Substitutions in a minibinder against a Bacteroides family 2 glycosyltransferase

Target, a Bacteroides glycosyltransferase family 2 protein or one domain of it: MEPYKISIILPCYKVAQYIERCINSILTQDFPNYEVIIINDGSPDNLLQICKQWEGLSNFTILSFPNQGLSQARNEGLAVAQGEYVYFLDPDDFIEPQLLSTCYQVLSDTHADAIKFGFKSTEIESGISWNTVSKENKGYYSNKDIITEYMPKFIGFSLLDIKQENFKTLWERKEFAGVCMFMYRREILIRNKIYFPKGVSLVEDKIFNVHFFCYARHIEIINKVLYNYQIRTNGLMTGSLRNPRGLIRNKIDGSVEREKLRKLYQKEHGIDIFNTYHGSLILSGMELCVKLSSIKYSDGIKGLHQYLSLPMVQYAFKNLDYQGLSFKLKIASFCITHHLTGLLFTGTWLLTKMGLKIK

Starting binder, 80 residues: ELTETQKDFIEIFKLLLELVKLKASGSGNEEKIKEIYKKIEEIMERNKEDKEDLEDIKTYFEKLAKNDTKILLFFFSLFQ

Predicted structure:
Amino acid sequence: MEPYKISIILPCYKVAQYIERCINSILTQDFPNYEVIIINDGSPDNLLQICKQWEGLSNFTILSFPNQGLSQARNEGLAVAQGEYVYFLDPDDFIEPQLLSTCYQVLSDTHADAIKFGFKSTEIESGISWNTVSKENKGYYSNKDIITEYMPKFIGFSLLDIKQENFKTLWERKEFAGVCMFMYRREILIRNKIYFPKGVSLVEDKIFNVHFFCYARHIEIINKVLYNYQIRTNGLMTGSLRNPRGLIRNKIDGSVEREKLRKLYQKEHGIDIFNTYHGSLILSGMELCVKLSSIKYSDGIKGLHQYLSLPMVQYAFKNLDYQGLSFKLKIASFCITHHLTGLLFTGTWLLTKMGLKIK
Amino acid sequence: ELTETQKDFIEIFKLLLELVKLKASGSGNEEKIKEIYKKIEEIMERNKEDKEDLEDIKTYFEKLAKNDTKILLFFFSLFQ
Repeated sequence: MEPYKISIILPCYKVAQYIERCINSILTQDFPNYEVIIINDGSPDNLLQICKQWEGLSNFTILSFPNQGLSQARNEGLAVAQGEYVYFLDPDDFIEPQLLSTCYQVLSDTHADAIKFGFKSTEIESGISWNTVSKENKGYYSNKDIITEYMPKFIGFSLLDIKQENFKTLWERKEFAGVCMFMYRREILIRNKIYFPKGVSLVEDKIFNVHFFCYARHIEIINKVLYNYQIRTNGLMTGSLRNPRGLIRNKIDGSVEREKLRKLYQKEHGIDIFNTYHGSLILSGMELCVKLSSIKYSDGIKGLHQYLSLPMVQYAFKNLDYQGLSFKLKIASFCITHHLTGLLFTGTWLLTKMGLKIK
Repeated sequence: ELTETQKDFIEIFKLLLELVKLKASGSGNEEKIKEIYKKIEEIMERNKEDKEDLEDIKTYFEKLAKNDTKILLFFFSLFQ
């Protein structure tokens, strides 16, 4: 018997100015049986001083660690969670009053392994808001359907996805991957050792979810908007992405983690999922070529070569079907496969200096 | 309308491509190659903010010219 129904995990780093609204949105939930796990990831601000106001609450746990990144902070929270279900909540956002009760009711009625819900995005500076809900109008009721129909919407882009005629509607065929829009049965996570990949920042939610989908048998999907995502221009959560060297690290880590998932799915189901993300490996090469033109040339070309030297990336380019690809993708892929990467990168450097955008 | 800097970047790229073509063609082009290096140096002096990157690019093209350039020359023949 679990002492709580829901464990809410808050990974906290540089969020002192936001955490009170986040916690207040938890305290005003219309569902009583939850614990709150605050993981201080070595935050340099006054986060812990602010968190003292909740130390007296028996259902609150506050743990501090040296800074290890978002993925590890979530893993530390998961390691101490005692609830029947787990919910990851970003502390610079907040939730609707009915999130816990709505999710718990559906999960307990259906015995699903997870529930997914929609969210509202707000650009803080402009005040402009919009809602996002799943394109799926129903749940998935077998592991076979999850791994064949749902998982491909998360892991990345296939070659078919990146072909010129399909690229216009690409995002309509994909699903939002944020873990803050899911609630998970804890036993599945613990039993199968499902963790966030340490040191991975951009795709960690995708990797976590695709790992979960390897074992999940039942996912409910509802069209309710229950989460409030706050978009800030300061880019604190994406600081590694503003640094081109951080982008190189992220693309390498994403490729490595997808290869681990490929091996896992081969082991557990006897299937090769490479084709579900083949296009992502190609597009990541193109993105690096463009983005690295903004740093010192020698560092940019070195970083691009580091990515392109990965075995799974070499395989992706060598096994590329050119039919239906845009002219830009054809030229870039030809250069990469014929040892002309430096020429490609120099051309991209020139176009950037001309002020031209490369799509 | 192109800025003077943008015109310089286009010119140096053209010069580097011509340099590769002349070096791949073998001996007999030494005066043209020397003149190309002089023009490249003049452009680099006009563009000191980017000089380090332009040097690295020049070095890349010099290495490219030393390797087997058969496929590179074929590639350029498609673009005149």

The site was a largely helical, hydrophobic surface near the C-terminus of the target sequence. All structures and binding changes described here were predicted by computation, and none was measured.

Binder helix 1 placed L2, Q6, F9, I10 and F13 along target T346, W349, L350, K353 and M354. Helix 3 covered target Y297, G342, L343, T346 and W349, with salt bridges from binder D50 to target K353 and from binder E52 to target K296. Helix 4 met target F334, C335, H338 and L343. Each trial modified the best design so far, termed the reference, and was compared with it.

In trial 1, D50A/I57F, predicted affinity fell sharply. Binder D50 had paired with target K353, and I57 had rested against target Y297, T346 and W349. The variant could not be placed reliably on the target. Loss of the charge pair or crowding by the larger phenylalanine could have been responsible, but the two were not separated.

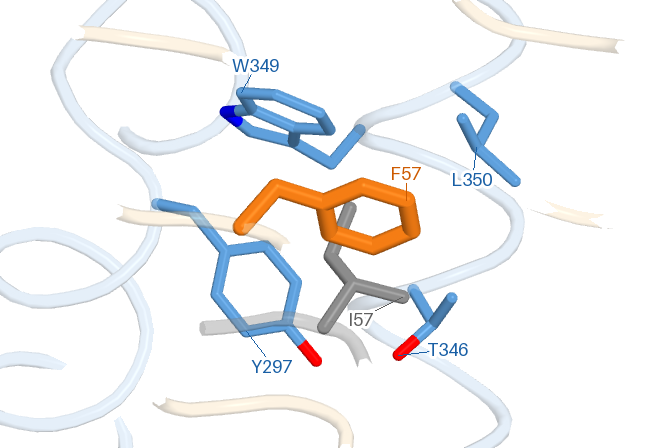
I57F beside target Y297, T346, W349 and L350, with the old side chain in gray, the new one in orange and target residues in blue. In every panel, a dashed line is a polar contact in that particular model; the text follows the consensus of the predictions, so the two can differ.

Trial 2 tested L64E, and predicted affinity dropped steeply. Binder L64, in helix 3, had no persistent target contact, and the variant gave no dependable binding arrangement, so contacts did not explain the loss. The starting design remained the reference.

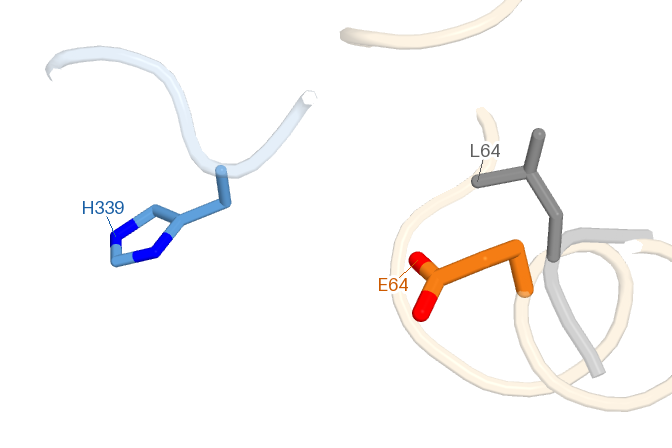
L64E with target H339.

Y60V, in trial 3, raised predicted affinity. The helix 3 tyrosine had touched target G342 and hydrogen-bonded to the backbone of L343. Valine gave up that bond, kept G342 and reached target Y297, while binder L64 gained contact with target L343. The smaller side chain may have let the helix settle closer. This variant became the reference.

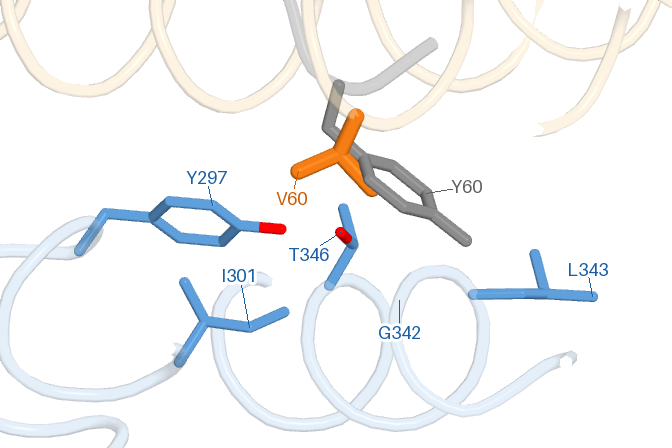
Y60V with target Y297, I301, G342, L343 and T346.

Predicted affinity fell with I10A in trial 4. In helix 1, isoleucine had lain against target M354, which alanine only grazed. Binder F9 and L54 also lost contact with target W349, suggesting that hydrophobic bulk at position 10 helped seat this end of the interface.

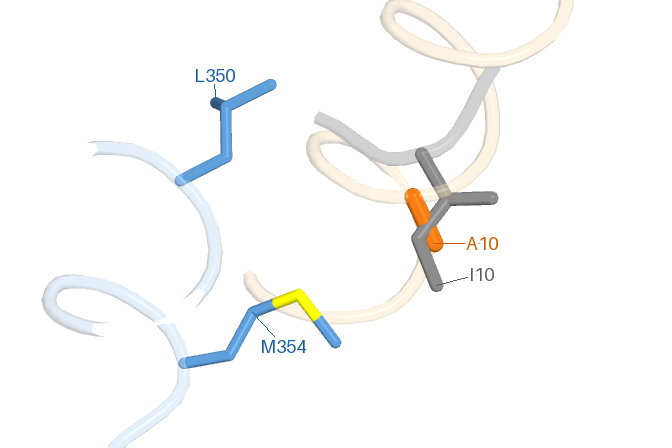
I10A with target L350 and M354.

Trial 5 placed L64E on the Y60V background and left predicted affinity essentially unchanged. Whereas leucine had leaned on target L343, glutamate contacted L340 and G342 and hydrogen-bonded to the backbone of G342 and L343. Binder N67 gained hydrogen bonds to the target backbone at H338 and H339. However, binder L2 lost target M354, and binder F9 and L54 lost target W349, possibly offsetting the gains. The substitution was not retained.

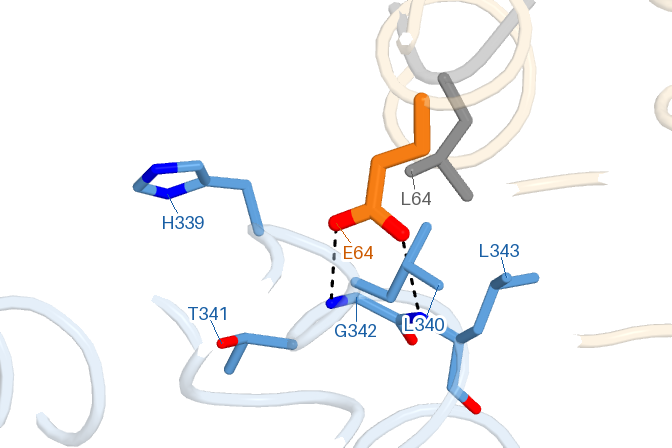
L64E with target H339, L340, T341, G342 and L343.

F9Q/D56Y, in trial 6, caused a large fall in predicted affinity. Binder F9 had contacted target W349 and K353, and D56 had lain against target Y297. No reliable complex emerged. Removing an aromatic ring from helix 1 could have weakened packing, and adding one to helix 3 could have caused crowding, but neither was tested alone.

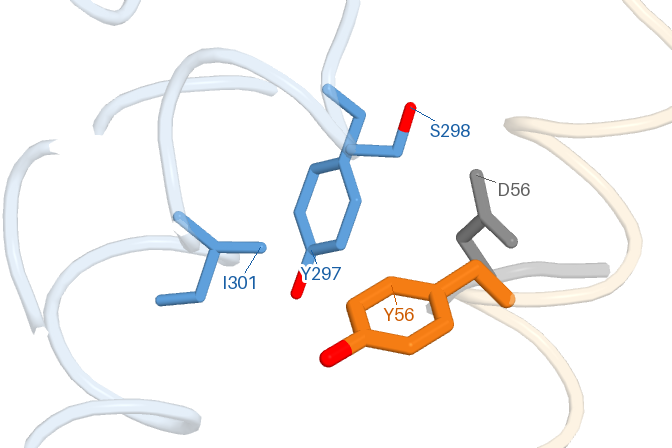
D56Y with target Y297, S298 and I301.

With L54V/F79M in trial 7, predicted affinity fell far below that of the reference. Binder L54 had touched target W349, while F79, in helix 4, had engaged target F327 and I331. The variant's placement was uncertain. Both replacements were hydrophobic, which suggested that size or shape mattered at one or both positions.

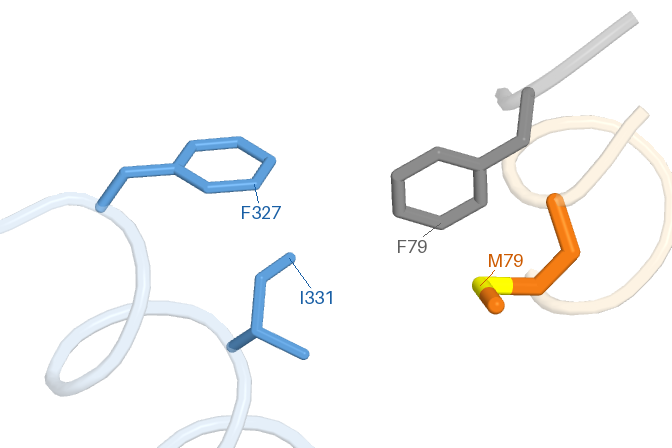
F79M with target F327 and I331.

In trial 8, L72V lowered predicted affinity. The helix 4 leucine had rested on target L340, which the shorter valine scarcely reached, and binder L64 lost its contact with target L343. The extra reach of leucine probably helped close this hydrophobic patch.

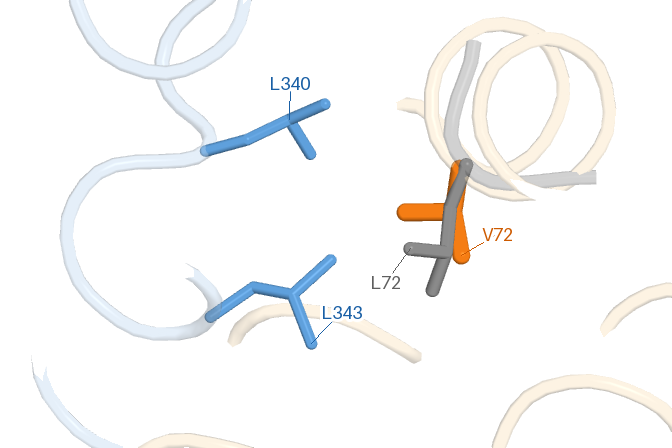
L72V with target L340 and L343.

Trial 9, F61M, made no appreciable difference to predicted affinity. Methionine preserved the contacts of this helix 3 position with target L343 and T346. Binder F9 gained target M354 and binder D53 gained target K296, but binder L2 lost M354, and F9 and L54 lost target W349. The exchange appeared roughly even, and the Y60V design remained the reference.

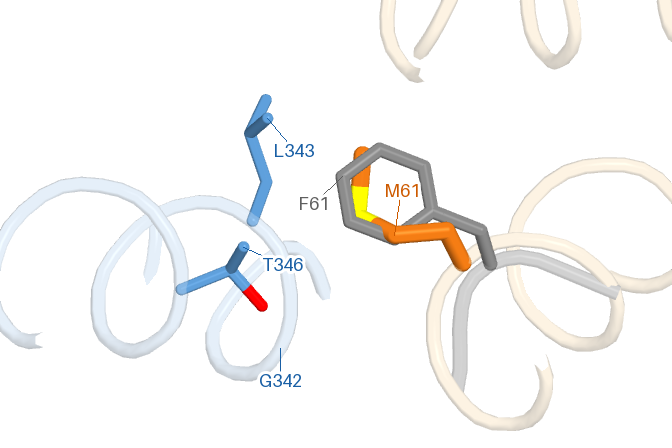
F61M with target G342, L343 and T346.

Predicted affinity dropped sharply in trial 10, with Q6I/F13L. In helix 1, Q6 had both touched target M354 and hydrogen-bonded to its backbone, and F13 had spanned target L343, T346 and L350. The variant had no well-defined bound position. An isoleucine side chain cannot form that hydrogen bond and leucine covers less surface than phenylalanine, so either could have contributed.

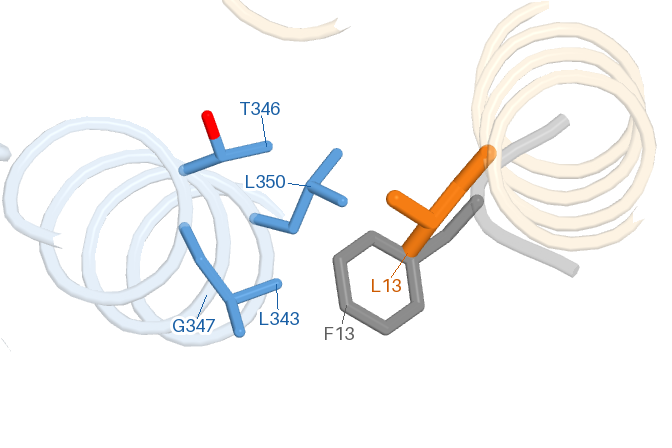
F13L with target L343, T346, G347 and L350.

Trial 11, Q6L/I71H, also produced a large fall in predicted affinity. It removed the binder's Q6 amide beside target M354 and put a more polar ring where I71 had met target H338 and L340. The complex could not be modelled with confidence. Both trials that replaced Q6 fared poorly, consistent with a role for its hydrogen bond, although each carried a second substitution.

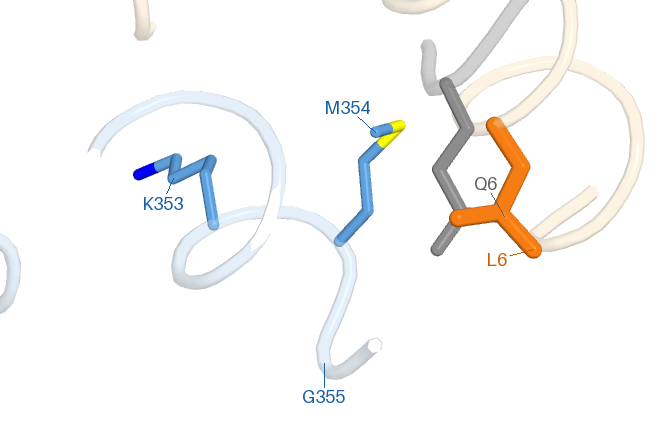
Q6L with target K353, M354 and G355.

In trial 12, with L64E/F74Q, predicted affinity rose. In place of the leucine contact with target L343, E64 touched L340 and G342 and hydrogen-bonded to the backbone of T341, G342 and L343. Backbone NH groups near the start of a helix generally suit a carboxylate. In helix 4, F74 had lacked a lasting contact, whereas Q74 met target F334, as binder I71 now did. Binder N67 gained target L340 and a hydrogen bond to the H338 backbone. Binder L2 lost target M354, F9 lost target W349, and the D50 salt bridge disappeared.

Because L64E alone had been neutral on this reference, the gain appeared to require F74Q, whether independently or in cooperation with E64. Both substitutions entered the reference.

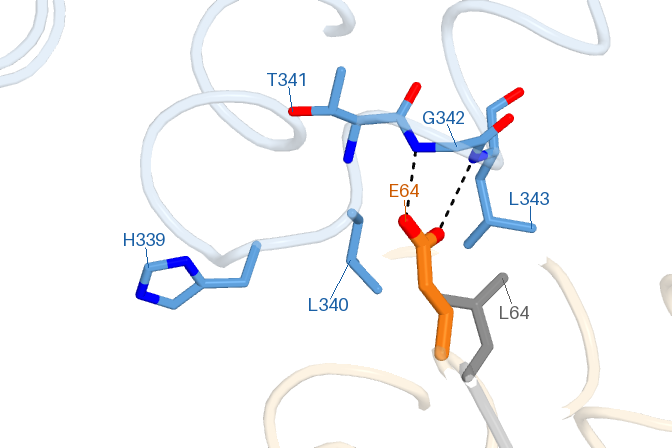
L64E beside target H339, L340, T341, G342 and L343.

Predicted affinity held about level with I12S in trial 13. Neither side chain at this helix 1 position made sustained contact with the target, which probably explained the tolerance, although binder F79 lost target F327. The substitution was not kept.

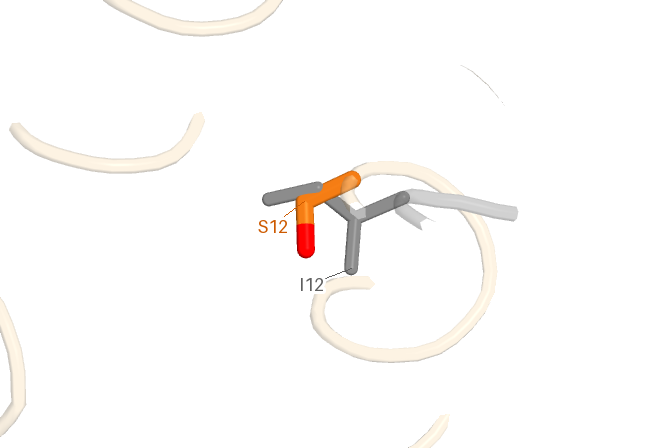
I12S, with no target residue near enough to be drawn.

I57Q, in trial 14, reduced predicted affinity. Glutamine contacted target Y297, T346 and W349, as isoleucine had. Binder F9 regained W349, while binder V60 lost Y297. Beyond that exchange, the cost may have come from burying a polar amide among aromatic side chains without a compensating hydrogen bond.

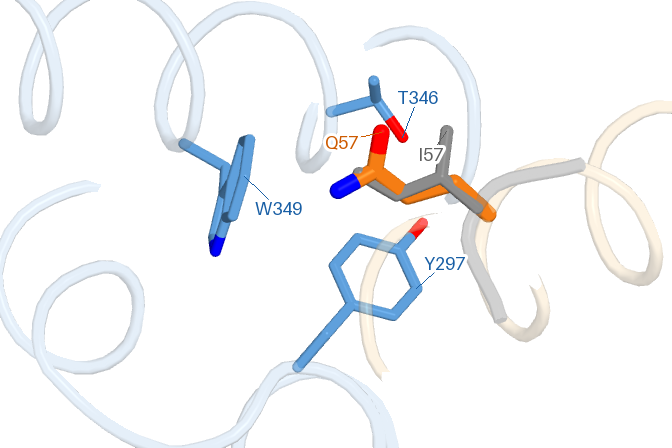
I57Q with target Y297, T346 and W349.

Trial 15 added F61M to the Y60V/L64E/F74Q reference, and predicted affinity rose. Methionine again kept the contacts of phenylalanine with target L343 and T346. Binder I57, E64 and I71 gained packing against target L350, L343 and L340, respectively. Binder F13 lost target T346, and E64 kept its backbone hydrogen bond only with L343. The flexible side chain may have allowed a closer fit on this background that had been unavailable in trial 9. The substitution was retained.

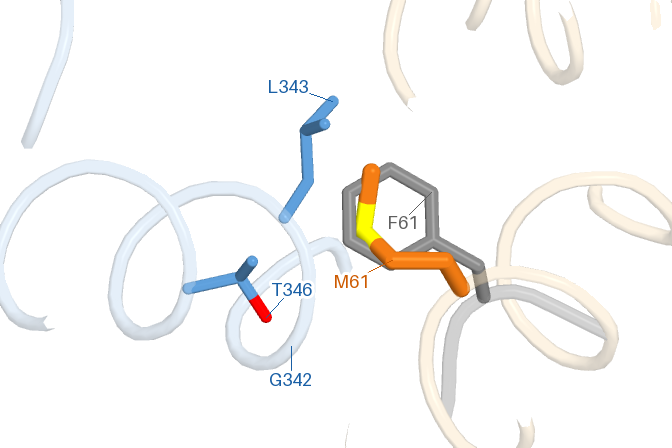
F61M beside target G342, L343 and T346.

The best design overall carried Y60V/F61M/L64E/F74Q, and its predicted affinity was far above that of the starting binder, with a confidently modelled interface.

Final sequence: ELTETQKDFIEIFKLLLELVKLKASGSGNEEKIKEIYKKIEEIMERNKEDKEDLEDIKTVMEKEAKNDTKILLQFFSLFQ

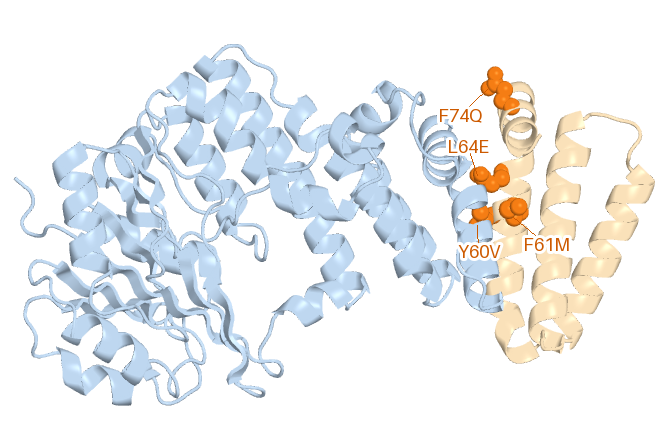
The final complex, with the target in pale blue, the binder in pale orange and the side chains that differ from the start as orange spheres.

Taken together, the predictions favored a closely fitted hydrophobic face across binder helices 1, 3 and 4. Single substitutions supported isoleucine at position 10 against target M354, isoleucine at 57 against target Y297 and W349, and leucine at 72 against target L340. They also favored valine over tyrosine at 60. Binder F9, F13, I71 and F79 supplied further nonpolar contacts and Q6 bonded to the target backbone, but these residues were replaced only in double substitutions, and the contacts of F75 and L78 went untested.

The remaining preferences were tied to context. Glutamate at 64, facing the target backbone around L343, was favored only alongside V60 and Q74, and methionine at 61 only once all three were present. The predictions argued against shortening the side chains at 10 and 72, placing a polar amide at 57, or introducing E64 while tyrosine still occupied position 60.